The target is the anti-sigma factor antagonist from an Armatimonadota bacterium.

Target sequence: MAEVSARGISAPVLSVAIVPCPKGHHLAAVSLRGELDRSNEEEARRVIDRCLSRGASSLVVDLGGLTFMDSSGINLLVRTYNTLMQRHGRLALVAPPGPVRRILEIVRLSPRVPIYNSLQHALADLGVPAPRAEPPPRPADSLHRRG

Starting binder sequence: SKWQREILENQVERLFEILKELRKMDLSEEDKKIVKEFKDRLMELFEEYLKTGTDEAFKAFVNVFLRFIKFVERLN

Structure prediction before any mutation:
Amino acid sequence: MAEVSARGISAPVLSVAIVPCPKGHHLAAVSLRGELDRSNEEEARRVIDRCLSRGASSLVVDLGGLTFMDSSGINLLVRTYNTLMQRHGRLALVAPPGPVRRILEIVRLSPRVPIYNSLQHALADLGVPAPRAEPPPRPADSLHRRG
Amino acid sequence: SKWQREILENQVERLFEILKELRKMDLSEEDKKIVKEFKDRLMELFEEYLKTGTDEAFKAFVNVFLRFIKFVERLN
């Protein structure tokens, strides 16, 4: 009712940006900032779809700039995962400790989708071809699959 | 989708685990009423998802489940 409107603070507009990646054409990253909900989930989906149509098979979705996410964001991530799996791709998320990370844990998207503390760690993991002879010597300080 | 269903089934399982723990607490009558309303709504939405398989039913359930978790956290 009017109480929500009378709180009077415009919600920040969702910002969705493709992050420049120094790796090849098969890796893309998208950064989300602000609040993700039903009113703007389609905007995020369109940017993600653009990355996929340009040939990305590994995608990082950086949620570190979000201050709010609800089930619309969860559904977006589930649908993105399904699309990538159909093309034998990979999805990784960036969600440092905080409210959005907590939501991902409550919903238990891990272990299907790894969740990293930083974009740098996610890009390093997704940008490295499978090791040829031995496992990587140091796990990043990333949490890999905390689930 | 198959993953949506797995997520909801997991959340229903957790709902009943949480309800079991809440029964051990000395909740106010108002809080007991709120817990019952959450449980009834979640089971209604789960049934709707099982019947329809729609994104809308999935999102509705998850939204209510997240609010339930926040409510339970404030009880502690």

All the structures and binding changes described here are computed predictions, not laboratory observations.

What happens if the binder takes three mutations at once, Arg14 to Gly, Val62 to Asp and Asn63 to Ser? Arg14, on helix 1, hydrogen-bonds to the backbone of the target's Ile106. On helix 3, Val62 rests against the target's Ser71, and Asn63 hydrogen-bonds to it. The predicted effect is strongly negative, and no reliable bound arrangement emerges. Burying a charge at position 62 could be costly, but the three mutations cannot be judged separately.

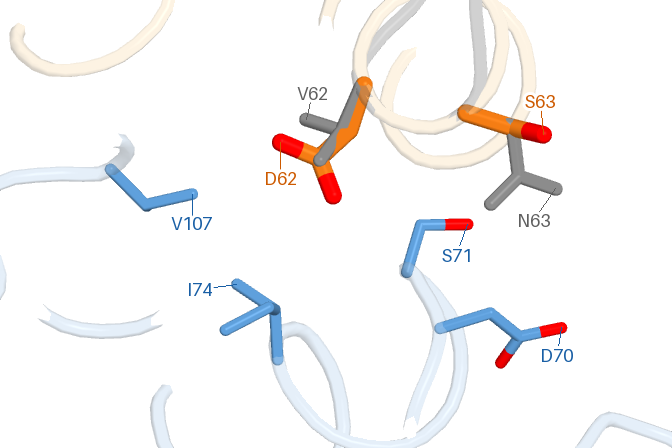
Val62 to Asp and Asn63 to Ser, overlaid on the earlier pose near the target's Asp70, Ser71, Ile74 and Val107, with old side chains gray, new ones orange and target residues blue. These views use one predicted model apiece and draw its polar contacts as dashes; some don't hold up in repeat predictions, and the text doesn't count them.

How much does one hydroxyl group matter? This step changes the binder's Phe58 to Tyr, on helix 3, where the ring lies against the target's Ile74 and Asn75. Here the predicted effect is large and negative. Tyrosine keeps Asn75 but loses Ile74, and neighboring binder residues give up contacts too. The site probably has little room for a polar tip on the ring.

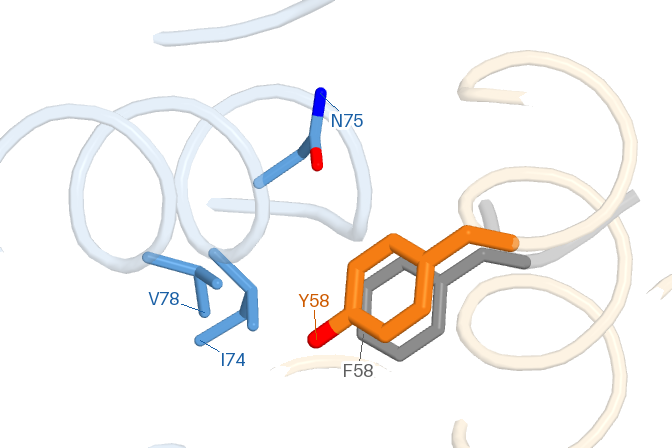
Phe58 to Tyr, beside the target's Ile74, Asn75 and Val78.

What about changing the binder's Asn63 to Gly on its own? The asparagine hydrogen-bonds to both the backbone and the side chain of the target's Ser71. The predicted effect is positive, and this design becomes the incumbent, the best so far and the basis for further mutations. Glycine only grazes Ser71, so new contacts do not explain the gain. Perhaps the asparagine crowded the target, or its bonds did not repay the cost of shedding water.

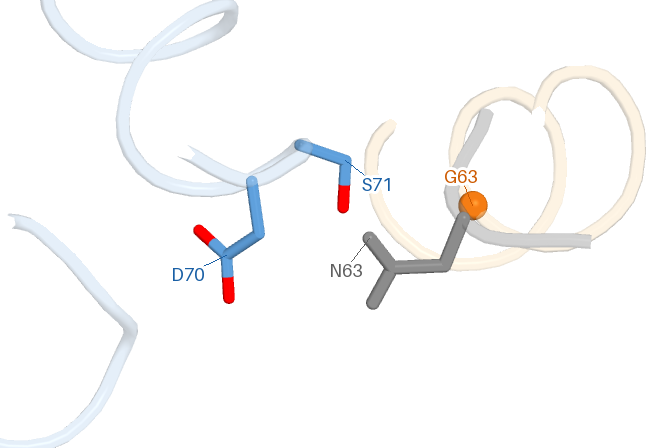
Asn63 to Gly, near the target's Asp70 and Ser71.

Does it matter which hydrophobic side chain meets the target's Ile103 and Ile106? The binder's Leu66, on helix 3, touches both, and the mutation is Leu66 to Phe. The predicted effect is sharply negative. Phenylalanine reaches the same isoleucines, so its partners alone offer no explanation. A broad, rigid ring may simply fit the space poorly.

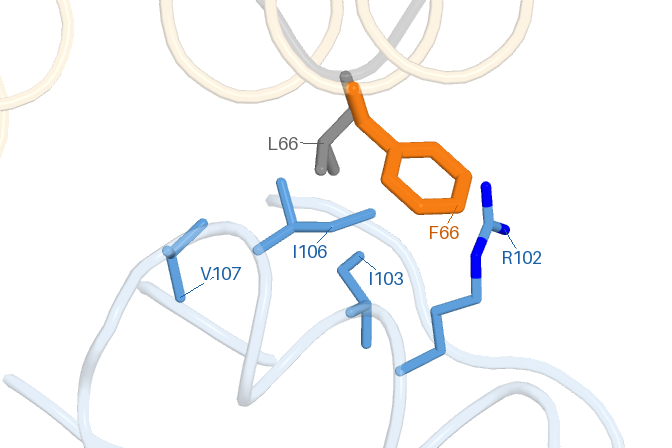
Leu66 to Phe, with the target's Arg102, Ile103, Ile106 and Val107.

And if Leu66 to Phe comes with Trp3 to Gln and Asn10 to His, both on the binder's helix 1? Trp3 covers the target's Val78, Tyr81, Leu109, Arg112 and Val113, while Asn10 just brushes Arg108 and Leu66 meets the two isoleucines. Again the predicted effect is heavily negative, now without a dependable pose. Stripping a large ring from a mostly nonpolar patch plausibly hurts, but Phe66 is already damaging alone.

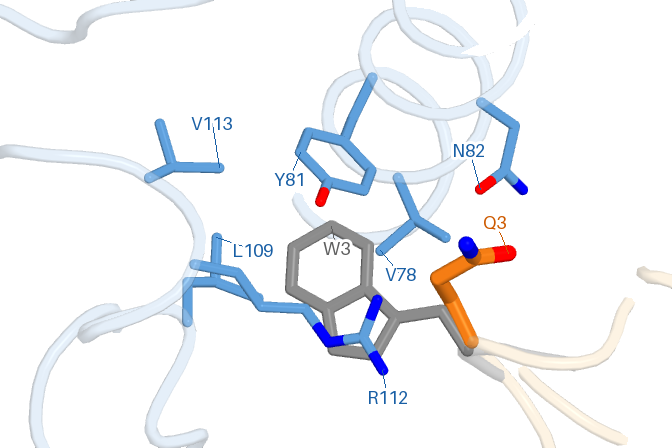
Trp3 to Gln, overlaid on the earlier pose by the target's Val78, Tyr81, Leu109, Arg112 and Val113.

What does Ile69 to Met do, farther along the binder's helix 3? The isoleucine leans on the target's Ile106. The predicted effect is neutral, and the incumbent stays. Methionine makes the same contact, which suggests that the exact shape of this side chain matters little.

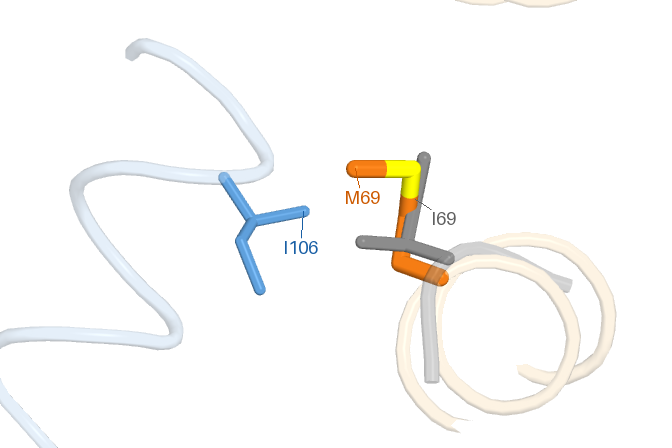
Ile69 to Met, next to the target's Ile106.

Is charge important where the binder's Asp55 meets the target? This helix 3 residue forms a salt bridge with the target's Arg79, and both touches and hydrogen-bonds to Asn75. The step changes Asp55 to Asn, and its predicted effect is negative. Asparagine still lies against Asn75 but makes neither the bond nor the bridge. Since the two side chains are nearly the same size, the lost charge is the likely cause.

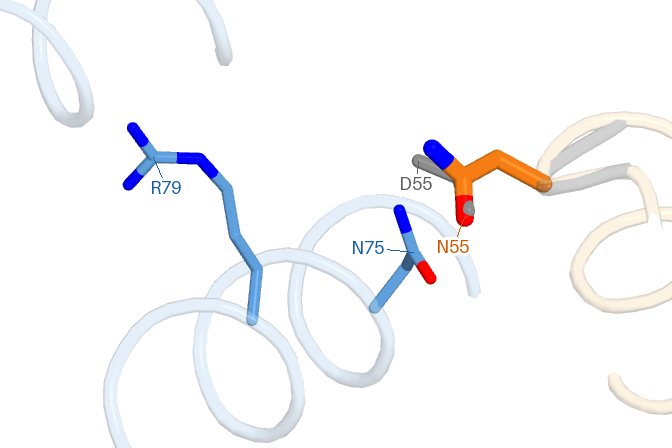
Asp55 to Asn, facing the target's Asn75 and Arg79.

How does the binder fare with Trp3 to Phe, Lys59 to Glu and Ile69 to Gly together? Trp3 sits on the target patch around Val78 and Tyr81, and Ile69 on Ile106. Lys59, on helix 3, lies across the target's Ser71, Ser72 and Asn75, with a backbone hydrogen bond to Ser71. The predicted effect is positive, so all three pass into the new incumbent.

Phe3 keeps the tryptophan's partners except Leu109, which the binder's Ile7 now covers. Glu59 retains the lysine's contacts and adds a salt bridge to the target's Arg38 and a hydrogen bond to Asn75. Gly69 has no lasting contact, while the binder's Gln11 gains a bond to the backbone of the target's Val107. The charge reversal is an appealing explanation, though this step isolates no single mutation.

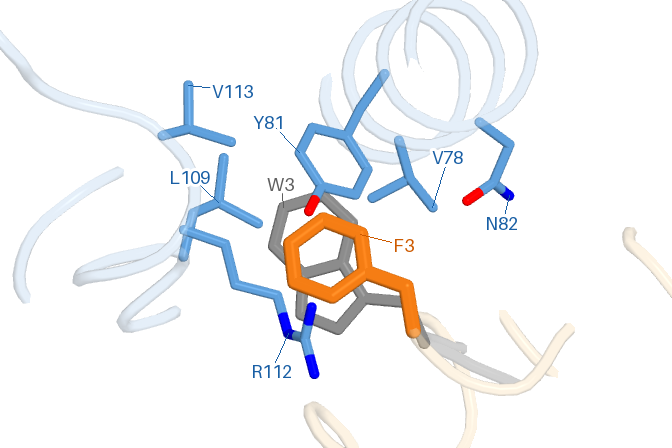
Trp3 to Phe, among the target's Val78, Tyr81, Leu109, Arg112 and Val113.

What follows from Gln4 to Leu, Asp55 to Phe and Phe65 to Leu? The binder's Gln4 and Asp55 hydrogen-bonds to the target's Asn75 come from helices 1 and 3 respectively, and Phe65 on helix 3 rests on the target's Ile106. The result is a large negative predicted effect, with no trustworthy pose. Neither Leu4 nor Phe55 has a side chain that can hydrogen-bond to Asn75, which may contribute, although the smaller residue at 65 could also matter.

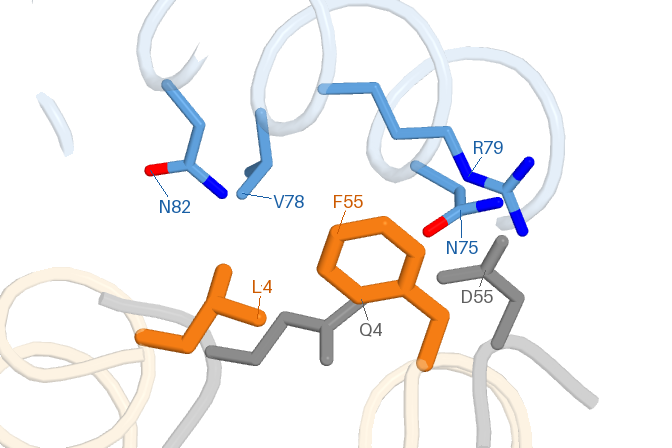
Asp55 to Phe and Gln4 to Leu, around the target's Asn75, Val78, Arg79 and Asn82.

Does Leu66 to Phe behave differently in the present incumbent? The binder's leucine now touches the target's Val107 as well as Ile103 and Ile106. The predicted effect remains strongly negative. The ring keeps Ile103 but trades the other partners for the target's Asp70, Ser71 and Ile74. The whole binder shifts, pulling its Phe3 off the target's Val78 and Val113. Apparently the ring is too bulky to sit here without disturbing the interface.

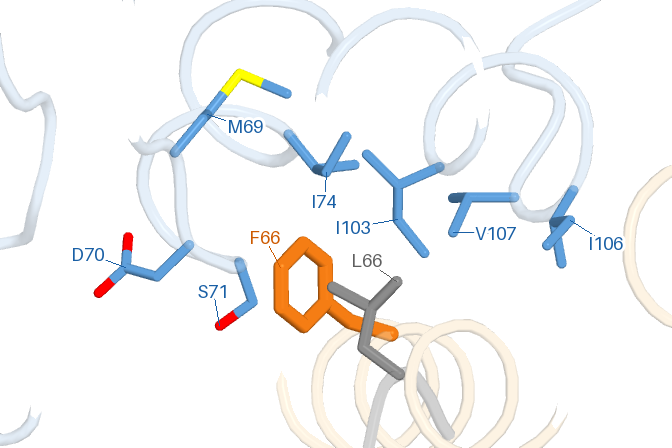
Leu66 to Phe, with the target's Asp70, Ser71, Ile74, Ile103, Ile106 and Val107.

What would an acid do in place of the binder's Phe3, which contacts the target's Val78, Tyr81, Arg112 and Val113? For Phe3 to Glu, the predicted effect is negative by a wide margin. Glutamate touches only the target's Tyr81 and Asn82, forming no salt bridge with Arg112, and the binder's Ser1 loses its hydrogen bond to Asn82. This patch seems to need nonpolar cover, despite the nearby arginine.

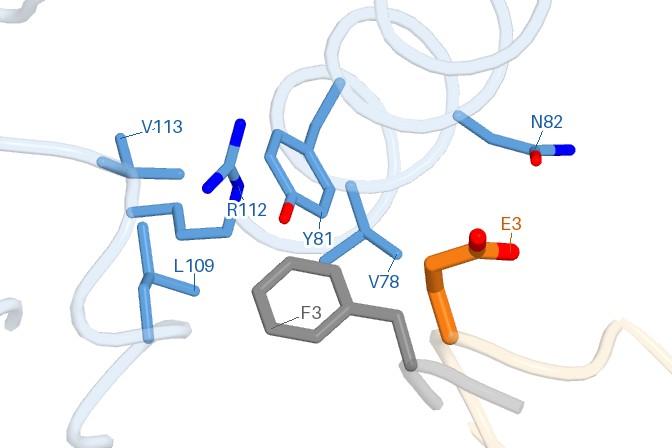
Phe3 to Glu, near the target's Val78, Tyr81, Asn82 and Arg112.

What if the binder's Phe58, now lying against the target's Asn75 and Val78, becomes small and polar? With Phe58 to Ser, the predicted effect is severely negative, and the binder cannot be placed with confidence. Serine probably leaves a gap where the ring was. Taken with the tyrosine result, this points to a site that needs bulk without added polarity.

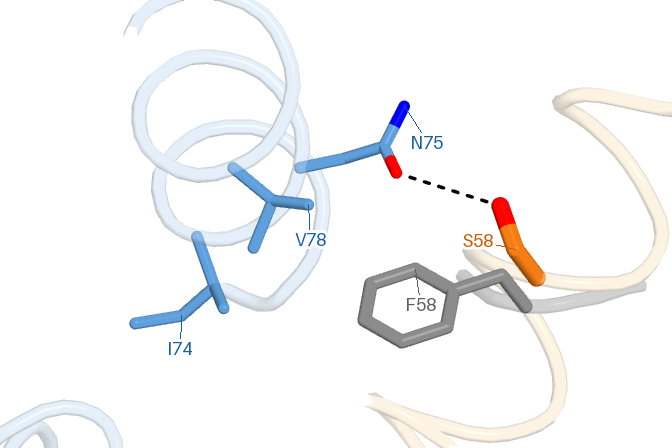
Phe58 to Ser, by the target's Ile74, Asn75 and Val78.

Is the aromatic ring itself needed at binder position 3? The step is Phe3 to Ile, replacing the ring that meets the target's Val78, Tyr81, Arg112 and Val113. The predicted effect is negligible, and the incumbent holds. Isoleucine keeps Val78 and Tyr81 and reaches Asn82, although the binder's Ser1 loses its bond there. Covering the valine and tyrosine with a hydrophobic group may be enough.

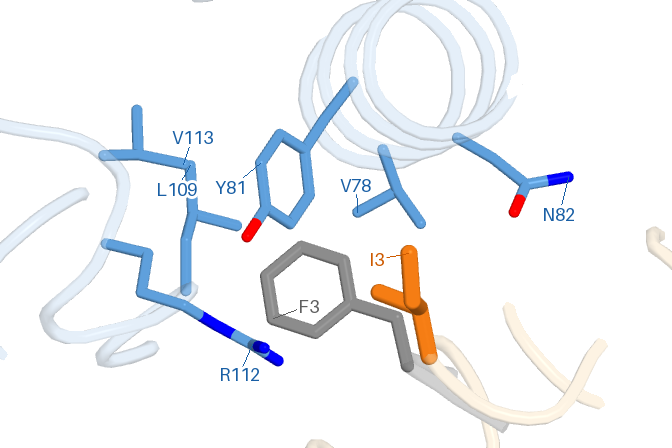
Phe3 to Ile, alongside the target's Val78, Tyr81 and Asn82.

How about a flexible, unbranched side chain on the same target patch, with the binder's Phe3 to Met? Once more the predicted effect is about neutral, so phenylalanine stays. Methionine lies on the target's Val78, Tyr81 and Leu109. This site appears to accept several hydrophobic shapes, and each one tolerated keeps hold of Val78.

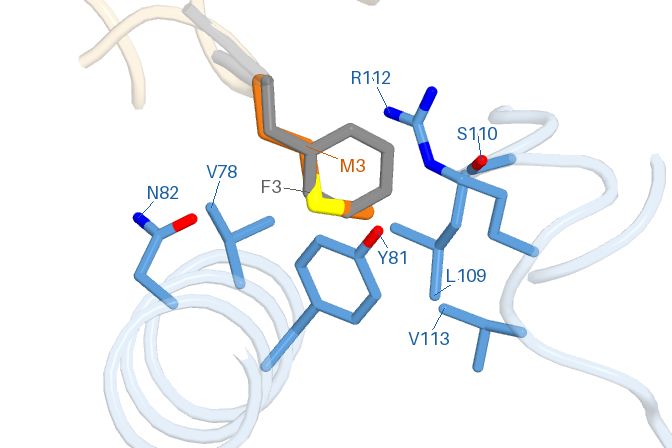
Phe3 to Met, against the target's Val78, Tyr81 and Leu109.

What does reversing the charge at binder position 59 do? Glu59 pairs with the target's Arg38, hydrogen-bonds to Asn75 and lies along Ser71 and Ser72. Changing Glu59 to Arg has a negative predicted effect. The arginine finds a salt bridge with the target's Glu41, but it also brings positive charge close to Arg38 and loses the bond to Asn75. The new pairing probably repays only part of that cost.

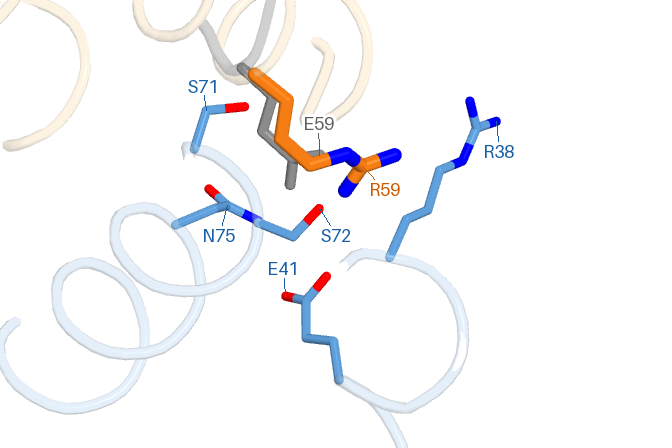
Glu59 to Arg, with the target's Arg38, Glu41, Ser71, Ser72 and Asn75.

And Glu59 to Gln, which keeps the shape of the binder side chain that meets the target's Arg38 and Asn75 but removes its charge? The predicted effect is markedly negative, more so than for arginine. Glutamine makes only an ordinary hydrogen bond to Arg38 and also loses the bond to Asn75. Repulsion cannot explain this result. One possible reading is that a salt bridge matters here, and that glutamine, unlike arginine, has no substitute for the one it loses.

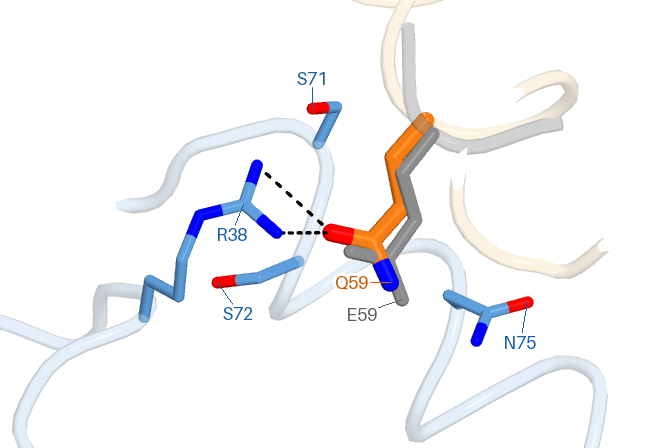
Glu59 to Gln, close to the target's Arg38, Ser71, Ser72 and Asn75.

Does moving a side chain's branch point make a difference? The binder's Leu66 touches the target's Ile103, Ile106 and Val107, and the mutation is Leu66 to Ile. This time the predicted effect is positive, and Ile66 joins the incumbent. It keeps Ile103 and Val107 but lets go of Ile106, and the binder's Phe3 loses the target's Val113. Added contact is therefore not the explanation. A compact side chain may settle more comfortably here, consistent with the trouble phenylalanine causes.

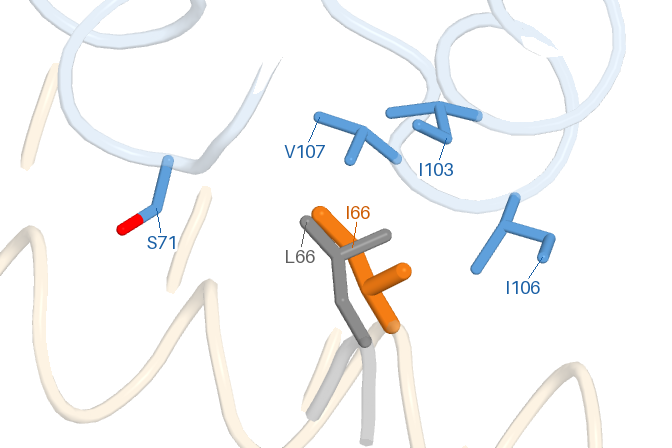
Leu66 to Ile, among the target's Ser71, Ile103, Ile106 and Val107.

What does Gln4 to Leu do by itself, given that the binder's glutamine hydrogen-bonds to the target's Asn75? Its predicted effect is negative, and the incumbent is unchanged. Leucine settles on the target's Val78 and Arg79 instead. Along helix 1, the binder's Phe3 rearranges its contacts and Arg14 loses its bond to the backbone of the target's Ile106. The new packing apparently cannot replace those hydrogen bonds.

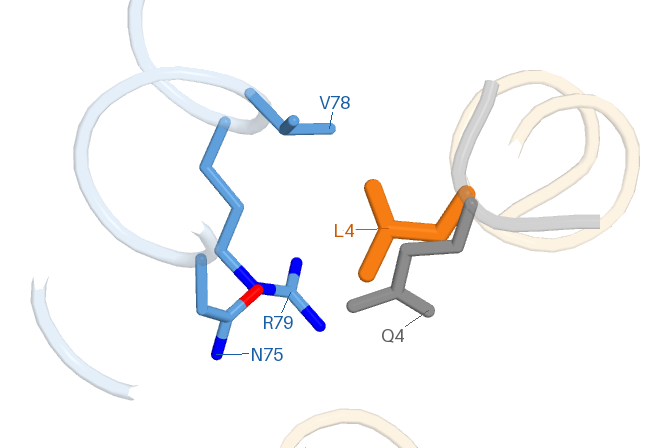
Gln4 to Leu, near the target's Asn75, Val78 and Arg79.

The best design overall thus carries Trp3 to Phe, Lys59 to Glu, Asn63 to Gly, Leu66 to Ile and Ile69 to Gly. Its interface is modelled with confidence, and its predicted binding is far better than that of the starting design.

Final binder sequence: SKFQREILENQVERLFEILKELRKMDLSEEDKKIVKEFKDRLMELFEEYLKTGTDEAFEAFVGVFIRFGKFVERLN

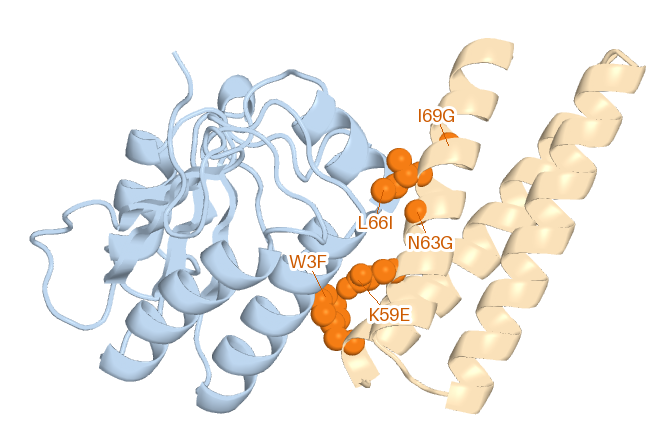
The final complex, with the target pale blue, the binder pale orange and the side chains that differ from the start as orange spheres.

So what does this target want from a binder? The predictions favor hydrophobic side chains at three binder positions, each with its own tolerance. Position 3, over the target's Val78 and Tyr81, accepts Phe, Ile or Met but not Glu. Position 58, against Asn75 and Val78, favors Phe over both Tyr and Ser. Position 66, against Ile103 and Val107, does best with Ile and poorly with Phe.

Around these, the predictions favor acids at binder positions 55 and 59, facing the target's Arg79 and Arg38, and Gln at 4, with all three hydrogen-bonding to Asn75. Glycine is preferred to Asn at 63, beside the target's Ser71, while position 69 seems undemanding. The changes to avoid are neutralizing either acid, reversing the charge at 59, trading Gln4's hydrogen bond for nonpolar packing, putting polar groups at 3 or 58, and crowding position 66 with a ring.